The binder covered a largely helical surface of a PABC domain-containing protein from Pentapetalae, where a nonpolar patch was bordered by charged side chains and exposed backbone. All structures and binding effects described here were computed, and none should be taken as an experimental finding.

Target sequence: MLGENLYPLVEQLDPDAAAKVTGMLLEMDQTEVLHLLESPEALKAKVAEAMEVLRTVARQQAGGAADHLASLSLKGNLVS

Starting binder, 83 residues: MSRELLRLFKELIREEMLASEEFPRRDVEEILEILEEVGGEGFAAFFSRLEERFRRRRSEEFVREMFKDLSKIFREARRRASS

The predicted pose of the binder on its target:
Amino acid sequence: MLGENLYPLVEQLDPDAAAKVTGMLLEMDQTEVLHLLESPEALKAKVAEAMEVLRTVARQQAGGAADHLASLSLKGNLVS
Amino acid sequence: MSRELLRLFKELIREEMLASEEFPRRDVEEILEILEEVGGEGFAAFFSRLEERFRRRRSEEFVREMFKDLSKIFREARRRASS
Repeated sequence: MLGENLYPLVEQLDPDAAAKVTGMLLEMDQTEVLHLLESPEALKAKVAEAMEVLRTVARQQAGGAADHLASLSLKGNLVS
Repeated sequence: MSRELLRLFKELIREEMLASEEFPRRDVEEILEILEEVGGEGFAAFFSRLEERFRRRRSEEFVREMFKDLSKIFREARRRASS
């Protein structure tokens, strides 16, 4: 029963981000995870989605959300 | 990750990985310590932290087998938590 494994499949698709992507995928609904294990095409698509999420989050954090500027300003304008 | 899932995951890591002797006991204990550190940050954060800690100290084969085993154990923990 423990023979099925997501990590090697993700590693083949994206070796550099395999750990992070596998972790993201394992947090999904278990029924969907089982589907990914049985469908190479579904897995490939989901890995691509996960990579897009990672790229989007990185851009939002880098693009200077108001919270980023507010955090830096706390040292300059606010004491607490 | 729910508190019940985290508890089951930790228990299964001890039972499966320590018993298998595939990995040195010290490395399995470090995996458990990292899981405690990450706690509620999420499973993706756990895997990222493991990669940071082990990639430079262990072979690629070691790291691959570690993630394979942890992925299988987590899925089993999910199954038990949802029963």

The binder's third helix lay across target residues Ala19 to Glu27, while its fourth reached from Asn5 and Tyr7 to Leu26 and Gln30. Each candidate was compared with the working design, the best so far. Below, mutated positions belong to the binder and the residues they touched to the target.

The first candidate had leucine in place of Phe67, which rested against Tyr7 and Ala19. It was flagged for a possible loss of predicted affinity. No reliable pose emerged, so it could only be inferred that leucine filled the space less well than a ring.

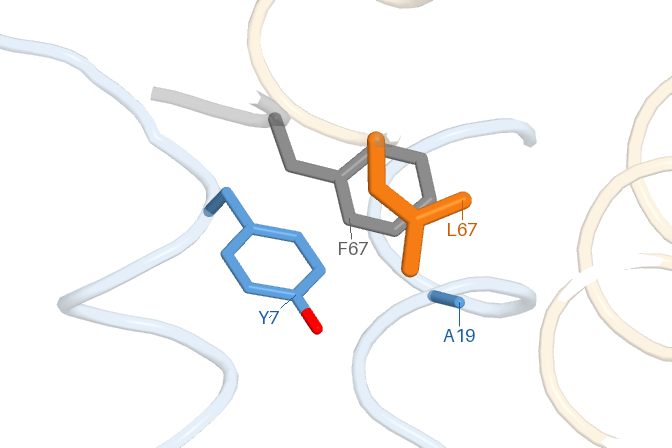
Leucine in place of Phe67 near Tyr7 and Ala19, with the old side chain gray, the new one orange and target residues blue. Only one of the repeated predictions is pictured each time, with dashes for its possible hydrogen bonds; the text counts only contacts that most of the models share.

Next came arginine in place of Lys72, which grazed Asn5. This counted as an upgrade to predicted binding, and Arg72 entered the working design. Arginine also only grazed Asn5, leaving the gain unexplained.

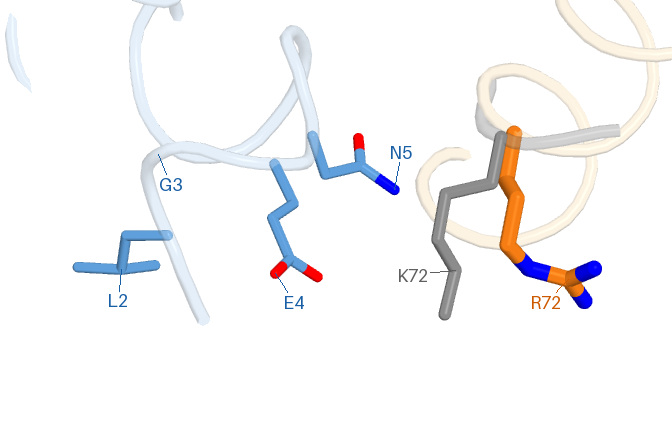
Arginine in place of Lys72, with target residues Leu2 to Asn5.

Valine was tried in place of Ala44, which sat against Gly23 and Met24. The mutation seemed to hurt modelled binding. Valine kept both contacts, but binder Phe47 lost Gly23, suggesting that the branched side chain held the helices slightly apart.

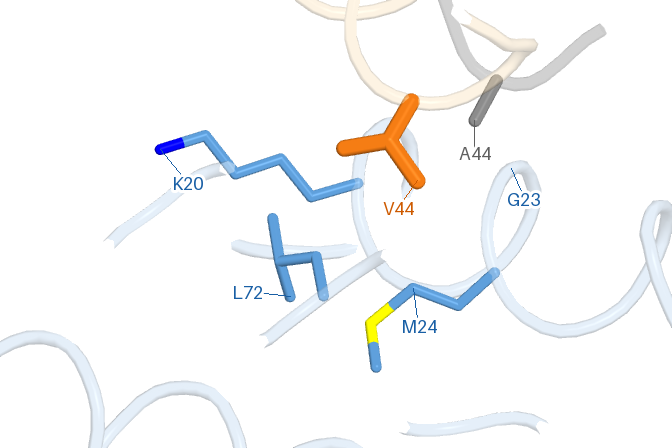
Valine in place of Ala44, near target Lys20, Gly23 and Met24.

Consider tyrosine in place of Phe43, glycine in place of Ala44 and aspartate in place of Phe47. The original trio covered Ala19, Thr22, Gly23, Met24, Leu26 and Glu27. Predicted binding suffered greatly, and the binder could not be placed with confidence. Burying a charge is costly and glycine destabilizes helices, but blame could not be divided.

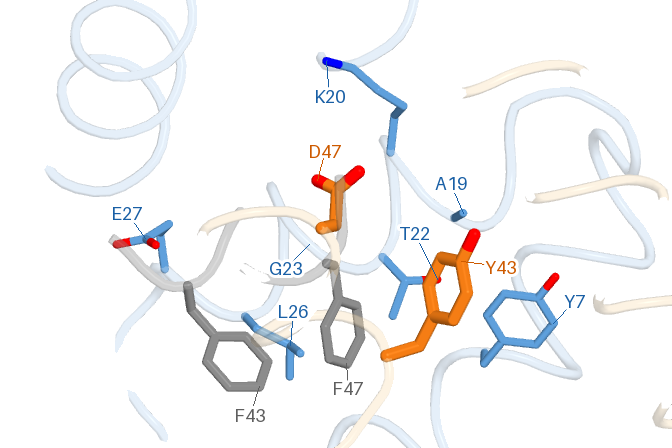
Aspartate in place of Phe47 and tyrosine in place of Phe43, near target Ala19, Gly23, Leu26 and Glu27.

Another candidate had only tyrosine in place of Phe43, which touched Gly23, Leu26 and Glu27 and made a backbone hydrogen bond to Glu27. Against the working design, it ranked far lower for predicted binding. Tyrosine still met Gly23 and Glu27 but lost Leu26 and the hydrogen bond. There was probably no room for its hydroxyl.

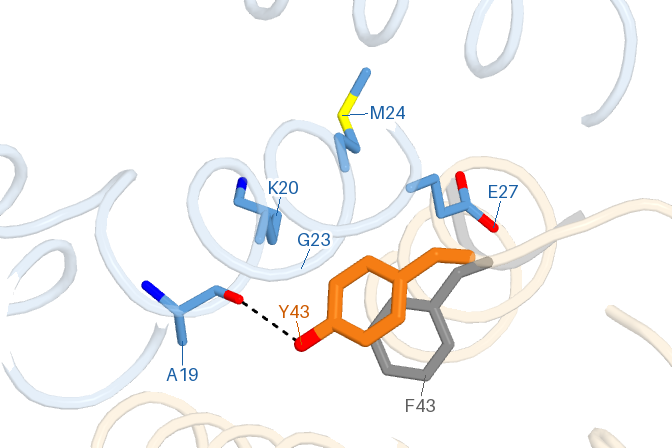
Tyrosine in place of Phe43 near target Gly23 and Glu27, with the old binder laid onto the new pose.

Leucine in place of Lys68, tyrosine in place of Arg72 and leucine in place of Arg78 came together. Lys68 had touched Asn5 and Pro8, Arg72 had brushed Asn5, and Arg78 had hydrogen-bonded to the backbone of Leu26 and Met28. The model flagged a large affinity loss and gave no dependable pose. Removing three positive charges and their side-chain hydrogen bond donors may have contributed.

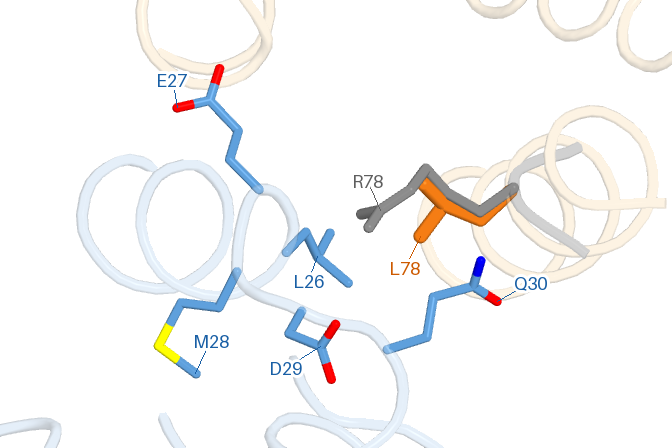
Leucine in place of Arg78, laid onto the earlier pose beside target Leu26 to Gln30.

Tyrosine was then put in place of Phe47, which contacted Ala19, Thr22, Gly23 and Leu26. This amounted to a severe downgrade in predicted binding. The pose was uncertain, but such an enclosed site would plausibly lack space or a partner for a hydroxyl.

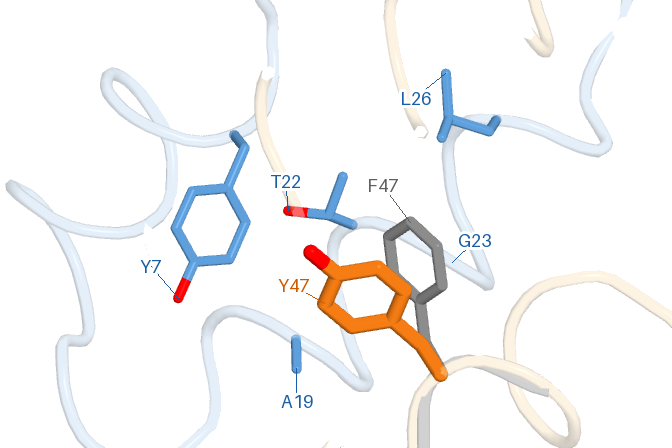
Tyrosine in place of Phe47, laid onto the earlier pose near target Ala19, Thr22, Gly23 and Leu26.

The next candidate combined leucine in place of Phe47, glutamate in place of Arg72 and methionine in place of Arg75. These positions had touched the patch around Gly23, the edge of Asn5, and Leu26, respectively. The combination appeared to hurt modelled binding badly. No trustworthy pose was found, and the loss of a ring could not be separated from the changes in charge.

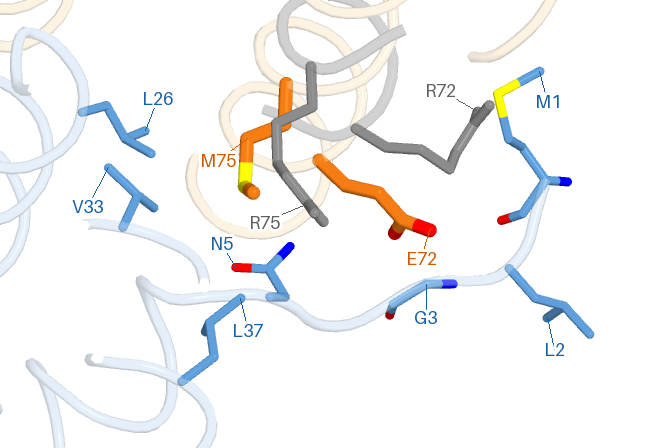
Methionine in place of Arg75 and glutamate in place of Arg72, near target Asn5, Leu26, Val33 and Leu37.

Now take leucine in place of Phe74, phenylalanine in place of Arg75 and glutamine in place of Ser82. The first two positions lay against Leu26, and the third skimmed Gln30. Predicted binding was about unchanged, and the working design stood. Leu74 kept Leu26, while Phe75 spread over Leu26, Gln30, Val33, Leu34 and Leu37. Binder Phe43 and Phe47 both lost Leu26, however, so gains and losses perhaps cancelled.

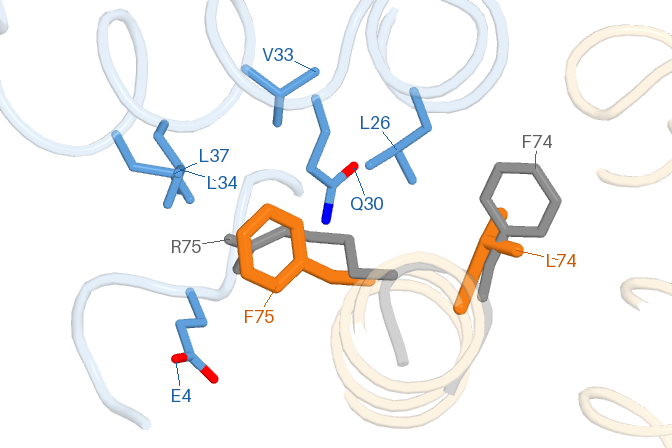
Phenylalanine in place of Arg75 and leucine in place of Phe74, near target Leu26, Val33, Leu34 and Leu37.

Arginine was tested in place of Lys68, which touched Asn5 and Pro8 and made a backbone hydrogen bond to Asn5. The candidate ranked below the working design for predicted binding. Arginine preserved the Asn5 interactions but lost Pro8, suggesting that shape mattered here as well as charge.

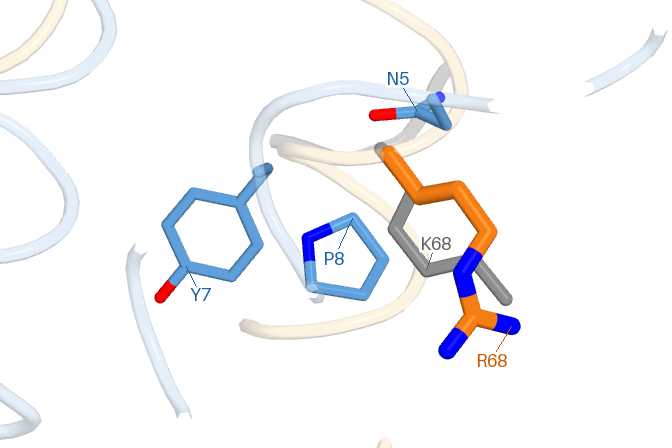
Arginine in place of Lys68, near target Asn5, Tyr7 and Pro8.

Serine in place of Arg55, glutamine in place of Arg75 and isoleucine in place of Arg78 followed. Arg55 had brushed Tyr7, Arg75 had touched Leu26, and Arg78 had bonded to the backbone nearby. The model flagged a possible drop in affinity. Ser55 made no lasting contact, and Gln75 found the backbone of Glu4 and Leu6. Ile78 kept only Gln30, and its missing hydrogen bonds were one possible cause.

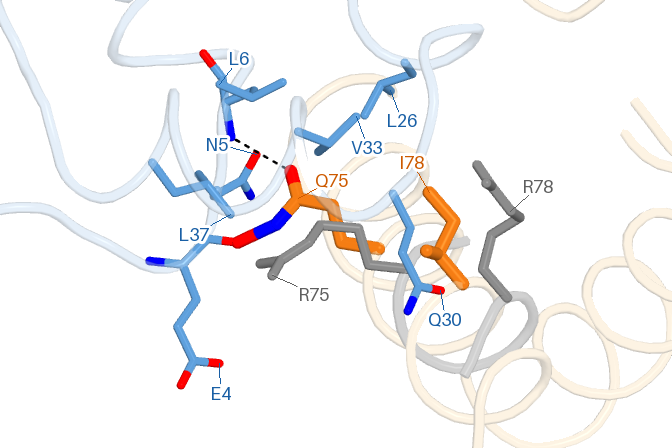
Glutamine in place of Arg75 and isoleucine in place of Arg78, near target Glu4, Leu6, Leu26 and Gln30.

Proline was introduced in place of Ser71, which lightly touched Asn5, Tyr7, Thr22 and Leu26. This was a major downgrade to expected binding, with no credible pose. Proline lacks a backbone amide hydrogen and probably disrupted the fourth helix.

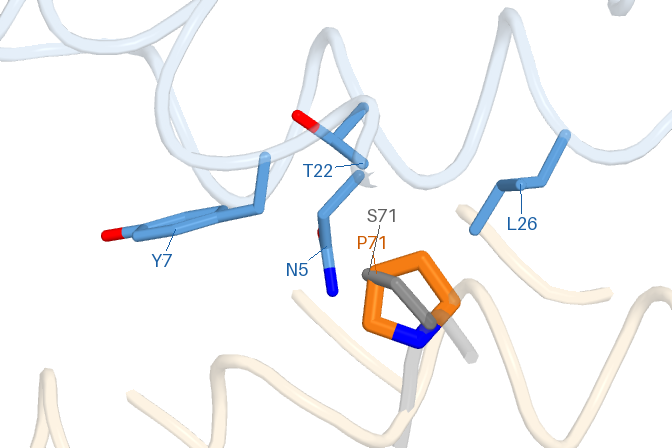
Proline in place of Ser71, laid onto the earlier pose near target Asn5, Tyr7, Thr22 and Leu26.

Aspartate went in place of Arg75, a neighbor of Leu26. It seemed to weaken predicted binding. Aspartate left Leu26 and hydrogen-bonded to the backbone of Gly3, while binder Lys68 lost its bond to Asn5. A short, charged side chain was probably ill suited to the nearby nonpolar surface.

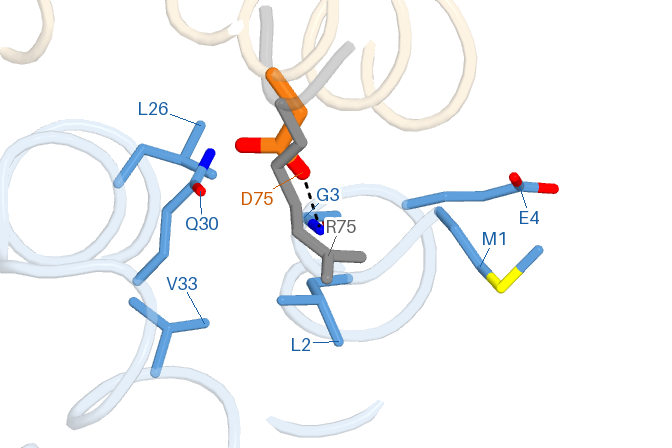
Aspartate in place of Arg75, near target Gly3, Glu4 and Leu26.

Consider next tyrosine in place of Arg64, which lay along Tyr7 and formed a salt bridge with Glu11. Modelled binding fell sharply. The pose was unresolved, but a neutral ring could not have supplied the charge pairing.

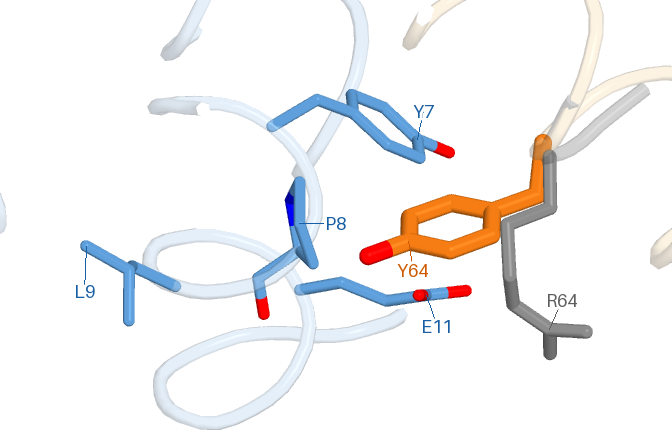
Tyrosine in place of Arg64, laid onto the earlier pose near target Tyr7 and Glu11.

Alanine in place of Arg64 altered the same partner of Tyr7 and Glu11. This candidate ranked far below the working design in predicted binding. Alanine scarcely reached Tyr7 and lost Glu11. With both a large and a small neutral residue faring poorly, arginine's charge and reach appeared to be what counted.

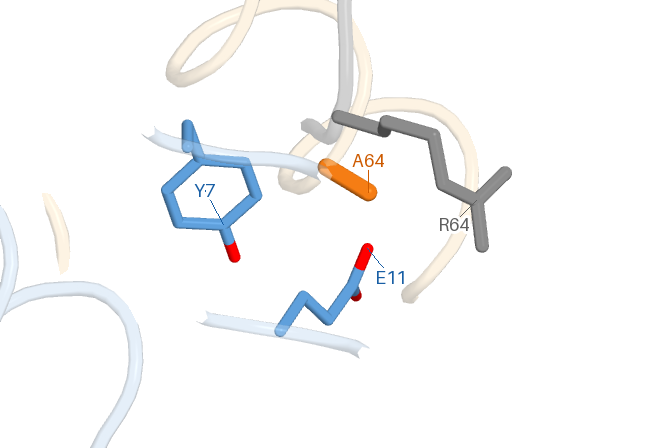
Alanine in place of Arg64, with target Tyr7 and Glu11.

Another candidate carried serine in place of Ala44, tyrosine in place of Arg78 and lysine in place of Arg79. Ala44 had met Gly23 and Met24, Arg78 had bonded to Leu26 and Met28, and Arg79 had skimmed Gln30. It was flagged for a steep loss of predicted affinity. Ser44 lost Gly23 but gained a backbone bond to Glu27, Tyr78 kept only Gln30, and Lys79 made no steady contact. The lost bonds at position 78 were again suspect, though not isolated.

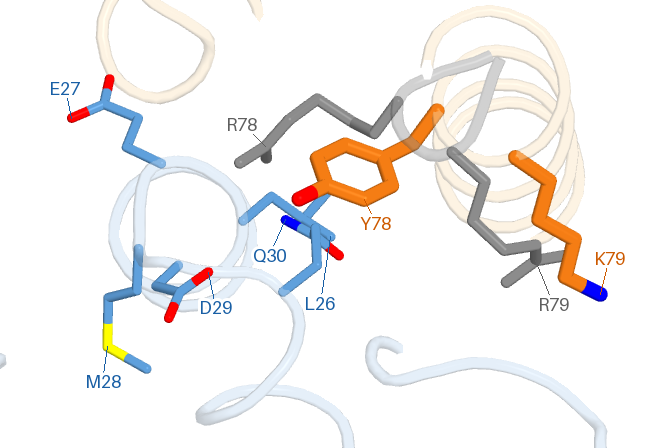
Tyrosine in place of Arg78 and lysine in place of Arg79, beside target Leu26 to Gln30.

Glutamate was tried in place of Ser48, which just reached Lys20. This was an upgrade to predicted binding, and Glu48 joined Arg72 in the working design. The longer, acidic side chain lay against Lys20 and formed a salt bridge with it, the likely source of the gain.

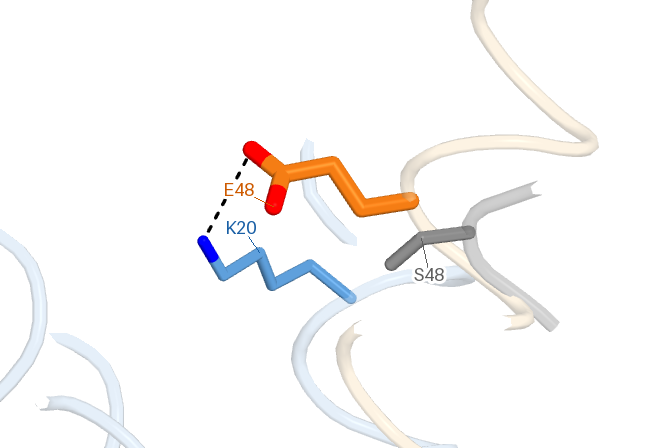
Glutamate in place of Ser48, with target Lys20.

Tyrosine in place of Phe43 was then combined with leucine in place of Glu48 and asparagine in place of Arg79. The old residues had touched Gly23, Leu26 and Glu27, paired with Lys20, and brushed Gln30, respectively. The set appeared very damaging to modelled binding, and no convincing pose emerged. Tyr43 had already fared badly alone, and leucine could not keep the salt bridge.

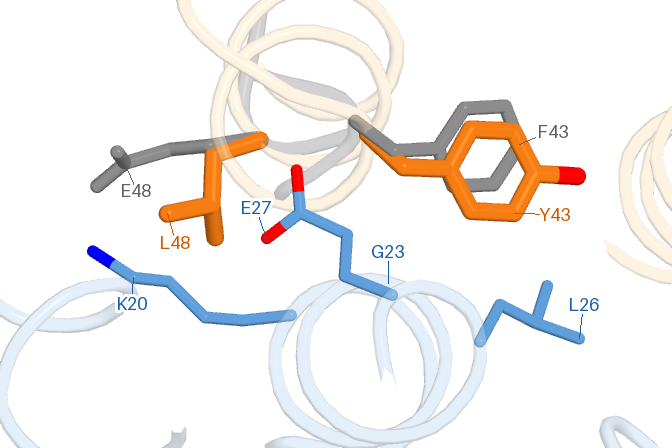
Tyrosine in place of Phe43 and leucine in place of Glu48, laid onto the earlier pose near target Lys20, Gly23 and Glu27.

Now take alanine in place of Phe43, tyrosine in place of Phe74 and methionine in place of Arg75. All three original residues touched Leu26; Phe43 also met Gly23 and Glu27, and Arg75 bonded to the backbone of Glu4. Predicted binding improved, and all three mutations were kept. Ala43 gave up Leu26 but held Gly23 and Glu27, and binder Ala44 gained a backbone bond to Glu27. Tyr74 stayed on Leu26. Met75 traded Glu4 for Val33, Leu34, Leu37 and a backbone bond to Gln30, while binder Arg78 lost its own bond to Gln30. A closer helix fit and wider nonpolar contact may both have helped, but no mutation could be credited alone.

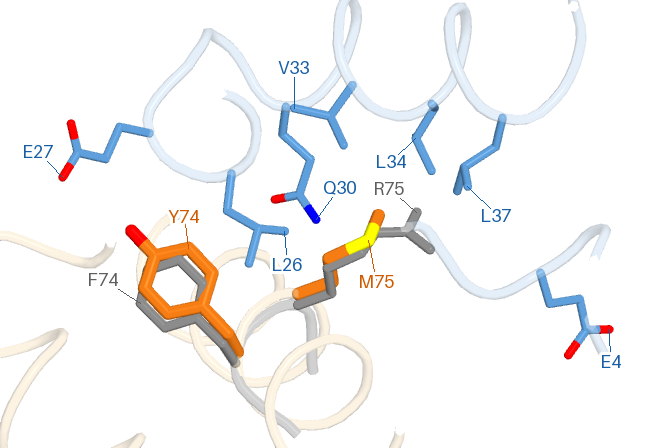
Methionine in place of Arg75 and tyrosine in place of Phe74, near target Leu26, Val33, Leu34 and Leu37.

This candidate was the best overall, carrying Ala43, Glu48, Arg72, Tyr74 and Met75. Its predicted binding ranked far above that of the starting binder, and its interface was modelled with confidence.

Final binder: MSRELLRLFKELIREEMLASEEFPRRDVEEILEILEEVGGEGAAAFFERLEERFRRRRSEEFVREMFKDLSRIYMEARRRASS

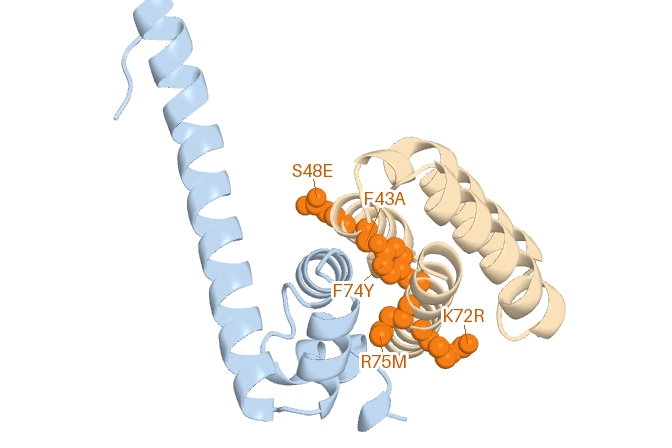
The final complex, with the target pale blue, the binder pale orange and side chains that differ from the start as orange spheres.

For this target, the predictions favored a closely fitted nonpolar center: binder Phe47 over target Ala19, Thr22, Gly23 and Leu26, Phe67 against Tyr7 and Ala19, and alanine at position 44 opposite Gly23 and Met24. The best design also had alanine at 43, an aromatic ring at 74 and a flexible nonpolar side chain at 75 reaching target Val33, Leu34 and Leu37, although these were supported only as a set.

Around that center, the predictions favored binder Arg64 paired with target Glu11, Glu48 paired with Lys20, Lys68 against Asn5 and Pro8, and, for unclear reasons, arginine at 72. Binder Arg78, bonded to the backbone of target Leu26 and Met28, looked worth keeping, though it was never changed alone. The choices to avoid were tyrosine at 43 or 47, valine at 44, neutral residues at 64, leucine at 67, arginine at 68, proline at 71 and aspartate at 75.